# Editing a minibinder against an insect EF-hand protein

The target is an EF-hand domain-containing protein from Endopterygota, possibly one domain of it: MYSVSSSGINNNNAVAVGSSTAAVGVVEKSTKAHANTVLLKSVSAFLASNKRNSSNQSKASEASLKTSRRSKKDRMDELSGKINPKLLEHLRKKTRFNKDELDALCRIYRKLVSNCQYATKTLASGPSGAAIAKPQTQEGIDRIVFRELLHSTFDIVTEEILMERIFCSWDKAHEGLPLRLEGWLVGLSVFLRGSPSERAVFCFRVYDLNGDGFITKDEMFTLLRNCLIKQPQDEDPDEGVKDLVEIVLRKFDLDKDGKVSLDDFMRTVAAQPLLIEAFGQCLPTESAIISFFSTLQV

The starting design was a helical, 78-residue minibinder: MLIKFIRKNNKRYRKIFKHLVENDDDLTISNLEYFLKYFRRVLRYYRDYGDDDFTDNERRDIEFEIEVLEERIERKKR

This is the structural model for those sequences.
């Protein structure tokens, strides 16, 4: 009888009402929500513009004419620090993308970074930190734009804790910093075209909340308590979660040390691929991958 | 997006749990009772709240898993 388990009745509605998501919304209500809305429209408009540009390839003569007029601007843009071809060839070898795909992805990157700077300036509303602006501020795709991309383009629908982990795990060398071009592209390569092994390593990094190389019982509880359906009639919202943690730990903990190492995770997922996202969605849906590449302007 | 989150999670865990029930011979009675409670709760959720994407085939698959679980629990209690 499932009714004894509290996990189903403790749906995300109850958790979300008492969760950090609800609290964050209340604290940052109109200002953050408004800025996020502007950013979402900008990203959506950019993605729609890329689709229109792809269909405009049938007007090659007009595009060629504009490209000719842009030759002078292209030389000026090159002086502004555009991606050099040697870096692009390096990325072609390091990722599962061809040159045309990398060119298209780099254009998307530049636009996403531009939107991050716009959103930051809008929220800051002026140069009030100009004299104190420190070189520690890094350019790149920030977590706000990144989360919008995951949600709107790749159909990732999950809790804020897991979204933050996905962002932090994307570029291992620069955890938690805005995503630079190479880190973003290498992460996308794994995310969209990674081998089963590469994707499993990524998921493990996401789930390893404290970065110690293991997924512990406490981390499993944290990840699972918000993923299970909760029902209104449950007396204890977390009761079923502990039972699930024990079941899942038994499946993954091959050496029986009470926690899940990377080797444990990789071996378990290799034998049972369905378990790769056992602790929450951190990979795109297949349909979202197909849709993304079908609209990519190569 | 709360409804979409609940339904995506439910679909994912139904698949995982079905796989575990059908392919893990070492599940304890306590584990089997957890899964039985889960699948019964899923049926109640869709009966009470509906979901246009929840098909009769999906319902019958869950009902089959409940029967499997009831039989395995009975065998282990012998």
């Amino acid at each position: 009888m499932y009714s004894v388990s509290s996990s189903g009745i403790n749906n995300n509605n109850a958790v979300a009402v008492g969760s950090s998501t609800a609290a964050v919304g209340v604290v940052e209500k109109s200002t953050k929500a408004h800025a996020n809305t502007v950013l979402l429209k900008s990203v959506s408009a950019f993605l729609a513009s890329n689709k229109r540009n792809s269909s405009n390839q049938s007007k090659a003569s007009e595009a060629s004419l504009k490209t000719s007029r842009r030759s002078k601007k292209d030389r000026m843009d090159e002086l502004s620090g555009k991606i050099n071809p040697k870096l692009l060839e390096h990325l072609r070898k390091k990722t599962r993308f061809n040159k045309d795909e990398l060119d298209a992805l780099c254009r998307i990157y530049r636009k996403l970074v531009s939107n991050c700077q716009y959103a930051t300036k809008t929220l800051a509303s002026g140069p009030s930190g100009a004299a104190i602006a420190k070189p520690q501020t890094q350019e790149g795709i920030d977590r706000i734009v990144f989360r919008e991309l995951l949600h709107s383009t790749f159909d990732i629908v999950t809790e804020e804790i897991l979204m933050e982990r996905i962002f932090c795990s994307w570029d291992k060398a620069h955890e938690g910093l805005p995503l630079r071009l190479e880190g973003w592209l290498v992460g996308l390569s794994v995310f969209l075209r990674g081998s089963p092994s590469e994707r499993a390593v990524f998921c493990f990094r996401v789930y390893d909340l404290n970065g110690d190389g293991f997924i512990t019982k406490d981390e499993m509880f944290t990840l699972l308590r918000n993923c299970l359906i909760k029902q209104p009639q449950d007396e204890d919202p977390d009761e079923g979660v502990k039972d699930l943690v024990e079941i899942v730990l038994r499946k993954f903990d091959l050496d029986k040390d009470g926690k899940v190492s990377l080797d444990d995770f990789m071996r378990t997922v290799a034998a049972q691929p369905l378990l790769i996202e056992a602790f929450g969605q951190c990979l795109p849906t297949e349909s979202a991958i197909i849709s993304f590449f079908s609209t990519l302007q190569v | 997006m709360l409804i979409k989150f609940i339904r995506k999670n439910n679909k994912r865990y139904r698949k995982i749990f079905k796989h575990l029930v059908e392919n893990d011979d070492d599940l304890t009675i306590s584990n089997l009772e957890y899964f039985l409670k889960y699948f019964r709760r899923v049926l109640r959720y869709y009966r009470d709240y509906g979901d246009d994407d929840f098909t009769d085939n999906e319902r019958r698959d869950i009902e089959f898993e409940i029967e499997v679980l009831e039989e395995r629990i009975e065998r282990k209690k012998r």

The binder's first two helices lay across the target's hydrophobic Leu228, Ile229, Leu244, Ile247 and Ala278, bordered by charged residues such as Asp155, Asp234, Asp243 and Lys251. Below, residues numbered above 150 are the target's and the rest are the binder's. All structures and outcomes are computational predictions, and real binding may differ.

## p.Leu2His, p.Lys4Arg, p.Lys37Tyr

Lys4, in helix 1, formed a salt bridge with Asp155 and lay against Val157; Leu2 and Lys37 had no stable target contacts. The variant scored about level with the start, which remained the running best. Arg4 kept both contacts, as expected of another long, positive side chain, and Tyr37 reached Glu239 without evident benefit.

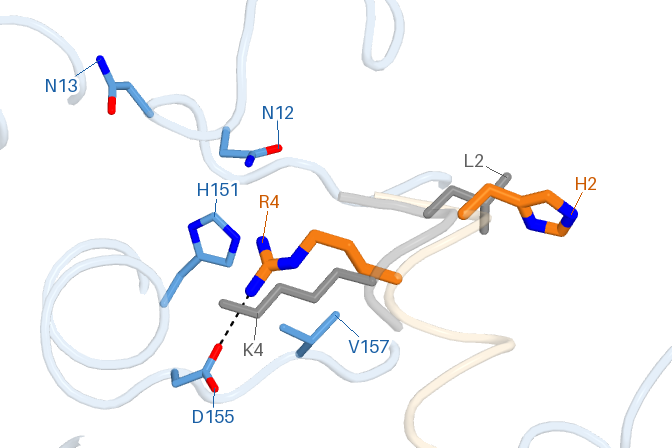
Binder edits p.Lys4Arg and p.Leu2His near target Asp155 and Val157, with old side chains gray, new ones orange and target residues blue. The close-ups each come from a single predicted structure, whose polar contacts are dashed; the text counts only contacts that most of the models share.

## p.Tyr13Ser, p.Arg40Phe, p.Arg41Ala

Tyr13, in helix 1, nestled against Leu224, Cys227, Leu228 and Ala278, hydrogen-bonding to the Ala278 backbone. In helix 2, Arg41 touched Gln231 and paired with Asp234, while Arg40 made no lasting contact. The variant underperformed in silico. Ser13 offered only a hydrogen bond to the Cys227 backbone, and Ala41 lost the salt bridge. Removing the ring's hydrophobic packing plausibly contributed.

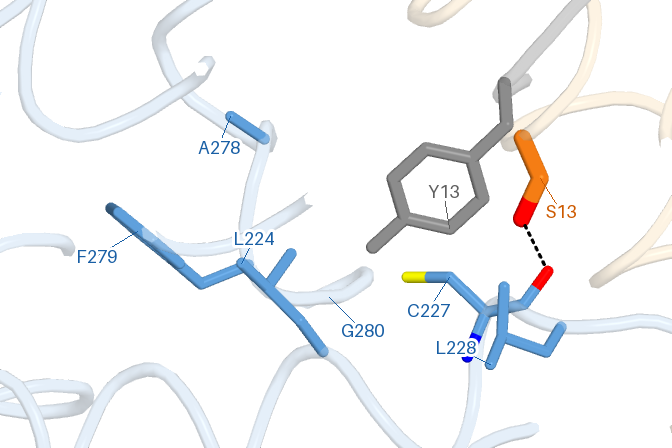
Edit p.Tyr13Ser beside target Leu224, Cys227, Leu228 and Ala278.

## p.Asp26Glu, p.Leu27Ala, p.Arg41Tyr, p.Tyr45Lys

Loop residues Asp26 and Leu27 grazed Arg250, Arg41 paired with Asp234, and Tyr45 in helix 2 rested on Ile229. A large predicted loss followed. Glu26 reached Arg250 and Tyr41 met Ile229, Gln231 and Pro232, but the Asp234 bridge disappeared and Lys45 left the interface. A charged residue may be a poor partner for Ile229.

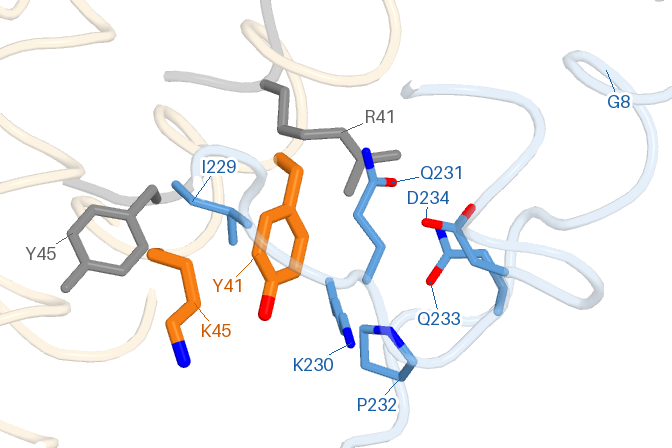
Edits p.Arg41Tyr and p.Tyr45Lys near target Ile229, Pro232 and Asp234.

## p.Leu20Gln, p.Leu27Ile, p.Arg44Met

Leu20, late in helix 1, leaned on Lys251; Leu27 and Arg44 only brushed Arg250 and Gln233, respectively. This variant was far inferior by the score. Gln20 still touched Lys251, but the pose shifted and Tyr13 lost Leu224. Leucine may suit the hydrocarbon stem of lysine better than an amide does, although that scarcely explains so large a drop.

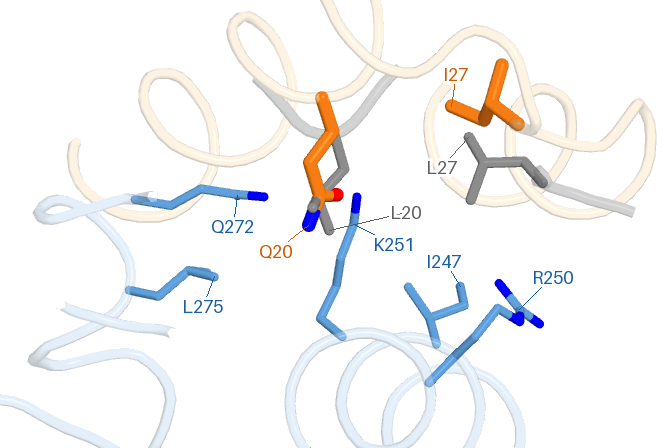
Edits p.Leu20Gln and p.Leu27Ile near target Ile247, Arg250 and Lys251.

## p.Asn9Gln, p.Phe35Gln, p.Val42Ala, p.Tyr45Phe

Asn9, in helix 1, hydrogen-bonded to the Cys227 backbone. In helix 2, Phe35 touched Ile247, Tyr45 touched Ile229, and Val42 had no regular partner. The variant underperformed badly in silico. It could not be placed reliably on the target, so any explanation is tentative: a longer Gln9 might miss the backbone, and Gln35 would replace a hydrophobic contact with a polar group.

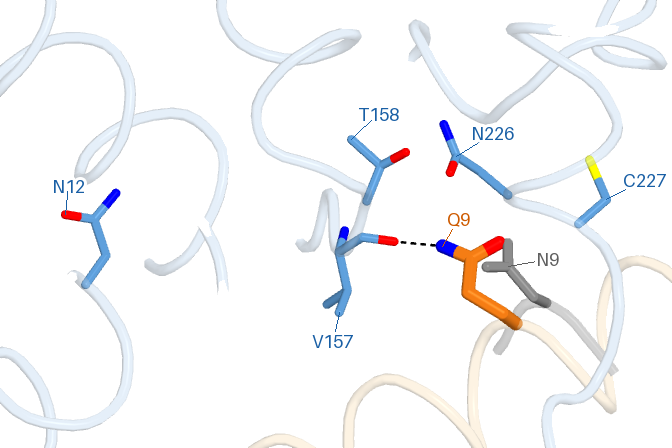
Edit p.Asn9Gln with target Val157, Asn226 and Cys227.

## p.Leu2Lys, p.Arg41Leu, p.Tyr45Met

Leu2 had no settled contact, Arg41 engaged Gln231 and Asp234, and Tyr45 covered Ile229. The score was essentially unchanged, and the start was retained. Leu41 and Met45 both lay against Ile229, so hydrophobic packing may have compensated for the missing salt bridge.

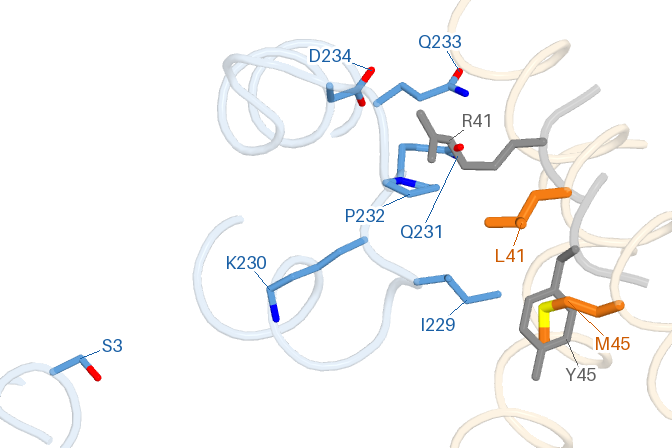
Edits p.Arg41Leu and p.Tyr45Met near target Ile229, Gln231 and Asp234.

## p.Phe5Glu, p.Tyr38Asn, p.Arg41Asn

Phe5, in helix 1, spanned Val157, Thr158, Glu159 and Asn226. Tyr38 in helix 2 lacked a consistent partner, and Arg41 bridged to Asp234. The result was a predicted loss. Glu5 kept Val157 and hydrogen-bonded to His151, but both asparagines made only glancing contacts, and Lys4 lost its Asp155 bridge. These scattered changes singled out no one edit.

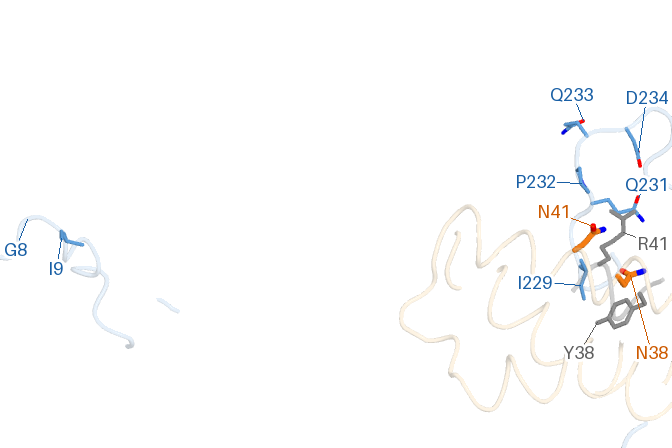
Edits p.Arg41Asn and p.Tyr38Asn near target Ile229, Gln231 and Asp234.

## p.Leu2Ser, p.Lys8His, p.Ser30Arg, p.Arg41Asn

Lys8, in helix 1, paired with Asp155 and touched Val157, while Arg41 paired with Asp234. Neither Leu2 nor Ser30, in helix 2, held a target contact. The variant roughly tied with the start and was not adopted. Both old bridges vanished, but His8 hydrogen-bonded to Gln281, and Arg30 formed bridges with Glu239 and Asp243. Gains and losses may have cancelled.

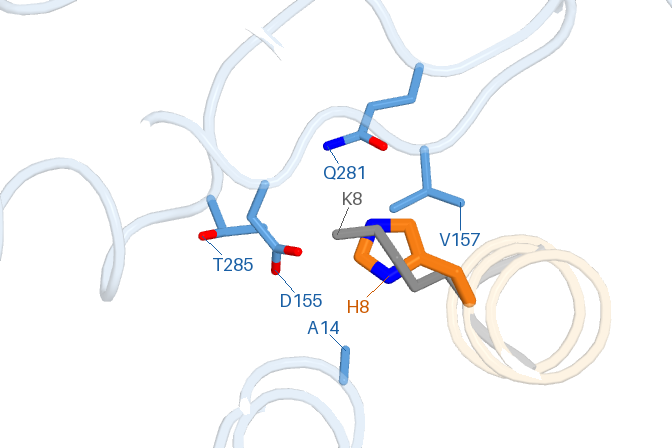
Edit p.Lys8His near target Asp155, Val157 and Gln281, with the old binder overlaid on the new pose.

## p.Leu20Met, p.Phe35Leu, p.Leu36Tyr, p.Phe39Pro

Leu20 touched Lys251 and Phe35 touched Ile247; Leu36 and Phe39, in helix 2, made no sustained target contact. By the score, the variant was inferior. Met20 and Leu35 preserved the old contacts, and Met20 added Ile247. Proline lacks the backbone NH that a helix uses for hydrogen bonding, so Pro39 may have disturbed the binder itself.

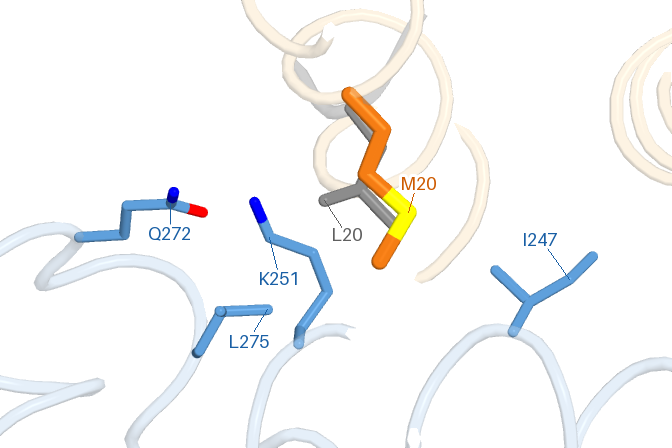
Edit p.Leu20Met beside target Ile247 and Lys251.

## p.Phe5Tyr, p.Asn9Glu, p.Tyr13His

These positions lined one face of helix 1: Phe5 on Val157 through Glu159, Asn9 bonded to Cys227, and Tyr13 between Leu224, Leu228 and Ala278. The predicted loss was large. Tyr5 gained a hydrogen bond to Glu159, but Glu9 lost its backbone bond and His13 retained only Cys227. Charged glutamate cannot donate a hydrogen bond as asparagine does, and histidine probably filled the hydrophobic recess poorly.

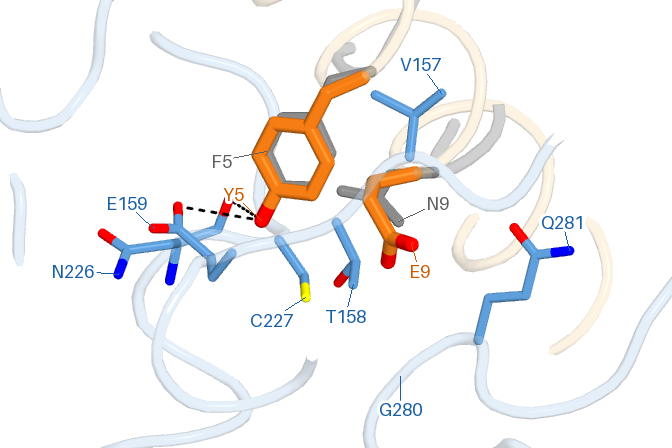
Edits p.Phe5Tyr and p.Asn9Glu near target Val157, Glu159 and Cys227.

## p.Asn10Trp, p.Tyr13Val, p.Leu20Glu

Along helix 1, Asn10 touched Ile229, Tyr13 occupied its recess, and Leu20 touched Lys251. In silico, the variant underperformed by a wide margin. Trp10 and Val13 both lost stable contact with the target, suggesting that hydrophobicity without the right shape was insufficient. A new salt bridge from Glu20 to Lys251 did not rescue the combination.

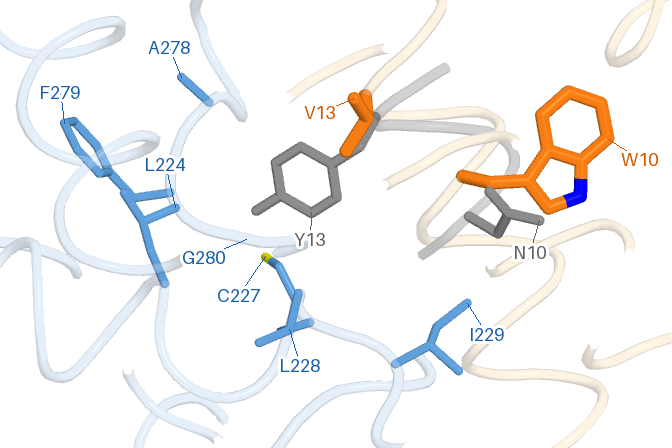
Edits p.Tyr13Val and p.Asn10Trp near target Leu224, Leu228 and Ile229.

## p.Lys8His, p.Ser30Arg, p.Tyr34Phe

Lys8 engaged Asp155 and Val157, and Ser30 had no target partner. Tyr34, in helix 2, sat against Gly240, Asp243, Leu244 and Ile247. The variant outperformed the start in silico and became the running best, carrying all three edits forward.

His8 kept Val157, Arg30 paired with Asp243, and Phe34 added Leu228 to the old contacts. Dropping the hydroxyl may have let the ring settle into this largely nonpolar patch. The other two edits had appeared in a level variant, but alongside further changes, so Phe34 could not take sole credit.

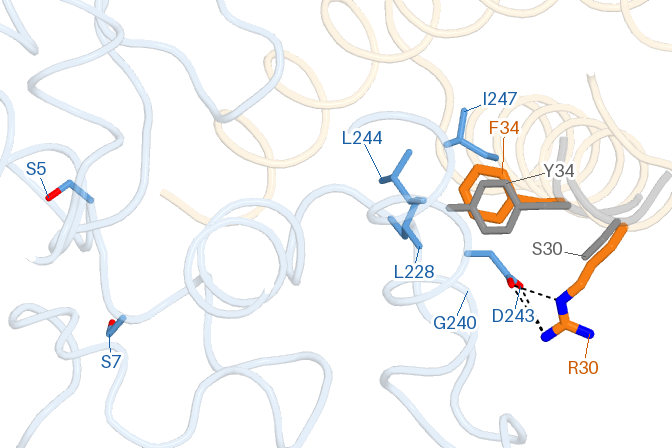
Edits p.Tyr34Phe and p.Ser30Arg near target Leu228, Asp243, Leu244 and Ile247.

## p.Leu2Ser, p.Tyr13Phe, p.His19Gln, p.Arg41Asp

In the running best, Tyr13 hydrogen-bonded to the Ala278 and Gly280 backbones, His19 in helix 1 bonded to Gln272, and Arg41 bonded to Ile229 and Asp234. Leu2 still had no partner. These edits brought a predicted loss. Phe13, lacking the hydroxyl, lost its bonds and moved onto Leu244. Gln19 also lost its hydrogen bond, and Asp41 put a negative charge where Asp234 had met a positive one. Any of these could have contributed.

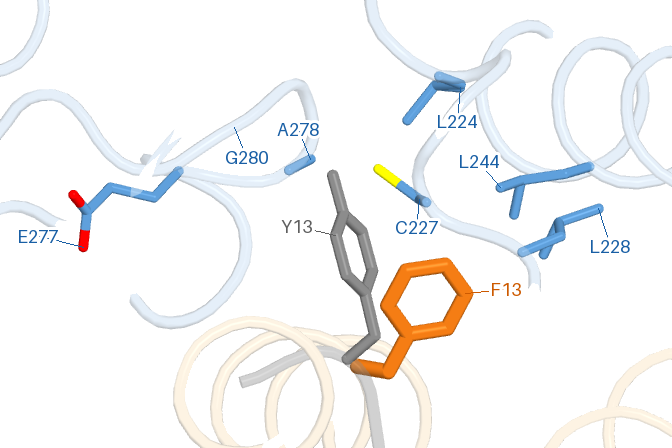
Edit p.Tyr13Phe among target Leu244, Ala278 and Gly280.

## p.Phe5Glu, p.Leu27Tyr, p.Asn31Gln, p.Tyr38Gln

Phe5 covered Val157 through Glu159, and Leu27 skimmed Ile247 and Arg250. In helix 2, Asn31 touched Ile247 and Tyr38 touched Leu228. The variant was superior by the score, and all four edits entered the running best.

Tyr27 and Gln31 both rested on Ile247, and Gln38 hydrogen-bonded to the Ile229 backbone. As the pose shifted, Ile6 reached Lys230 and Pro232. A closer grip on this target loop may explain the gain. Glu5 kept only Val157 and had also appeared in a losing variant, leaving its role uncertain.

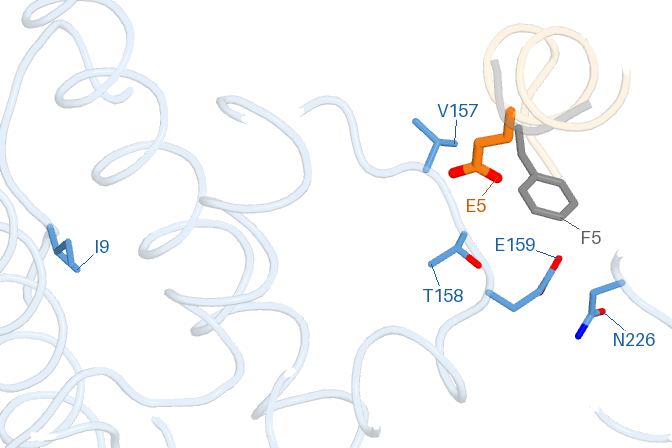
Edit p.Phe5Glu near target Val157, Thr158 and Glu159.

## p.Leu20Met, p.Arg41Asn, p.Glu65Met

Leu20 now touched Lys251 and Leu275, while Arg41 bonded to Ile229, Gln231 and Asp234. Glu65, in helix 3, was outside the interface. The variant underperformed the running best in silico. Met20 kept both partners, but Asn41 lost the Ile229 hydrogen bond and the salt bridge, and Met1, Ile6 and Asn9 lost Lys230. Asn41 had been tolerated in one earlier variant, so arginine's reach may matter more in this pose.

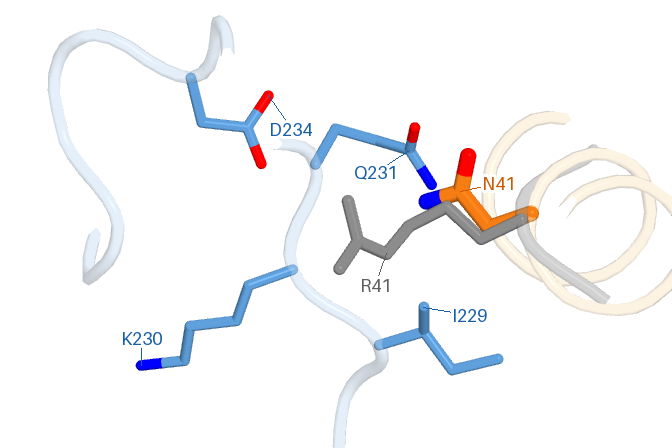
Edit p.Arg41Asn beside target Ile229, Gln231 and Asp234.

## p.Arg12Lys, p.Asp24Glu, p.Tyr45Val

Arg12, in helix 1, paired with Glu277; loop residue Asp24 paired with Arg250 and Lys251; and Tyr45 lay on Pro232. A steep predicted loss resulted. Glu24 kept both bridges, but Lys12 lost Glu277 despite retaining the charge. Val45 touched Ile229 instead of Pro232, and Ile6 lost its hold on the same loop. Shorter side chains at 12 and 45 probably could not reach the former partners.

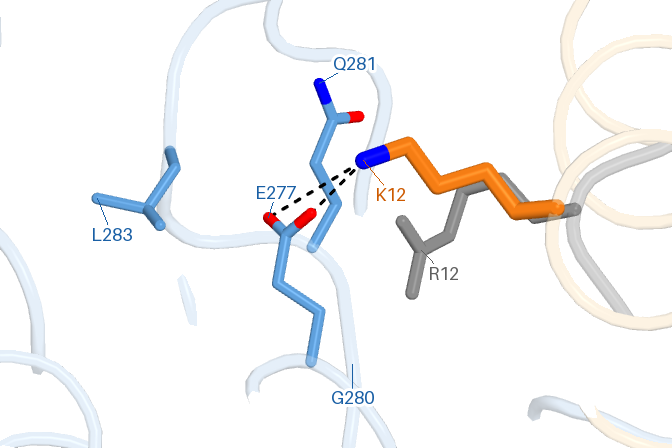
Edit p.Arg12Lys near target Glu277 and Gln281.

## The final design and what the target favors

The best design overall combined p.Phe5Glu, p.Lys8His, p.Leu27Tyr, p.Ser30Arg, p.Asn31Gln, p.Tyr34Phe and p.Tyr38Gln, and its interface was predicted with confidence: MLIKEIRHNNKRYRKIFKHLVENDDDYTIRQLEFFLKQFRRVLRYYRDYGDDDFTDNERRDIEFEIEVLEERIERKKR

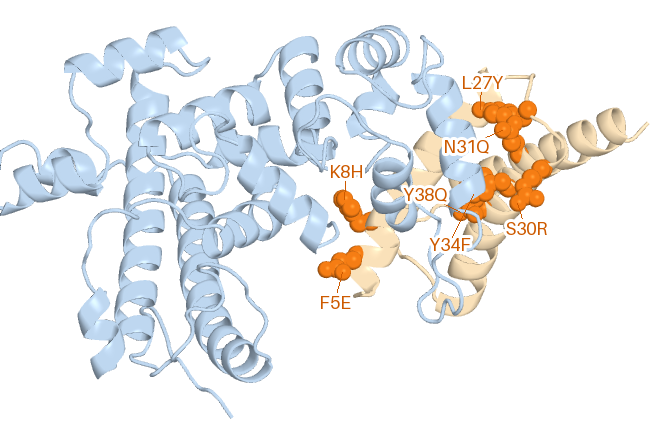
The final complex, with the target pale blue, the binder pale orange and side chains that differ from the start as orange spheres.

Because edits always came in groups, advice about single positions remains inference. The predictions favored a hydrophobic center, with Phe34 against Leu228, Leu244 and Ile247, supported by Phe17, Leu20, Tyr27 and Phe35. They also favored side chains that hydrogen-bond to the target's backbone: Asn9, Asn10, Gln38 and Arg41 along Leu228 through Gln231, and Tyr13 at Gly280. Around the rim, they favored complementary charges, with Arg12 facing Glu277, Asp24 facing Arg250 and Lys251, Arg30 facing Asp243, and Arg41 facing Asp234. Position 2 tolerated varied side chains.

The predictions argued against replacing Asn9, Tyr13 or Leu20, since every variant that did so lost ground. They also discouraged a small or charged residue at 45, an acid at 41, and proline within helix 2.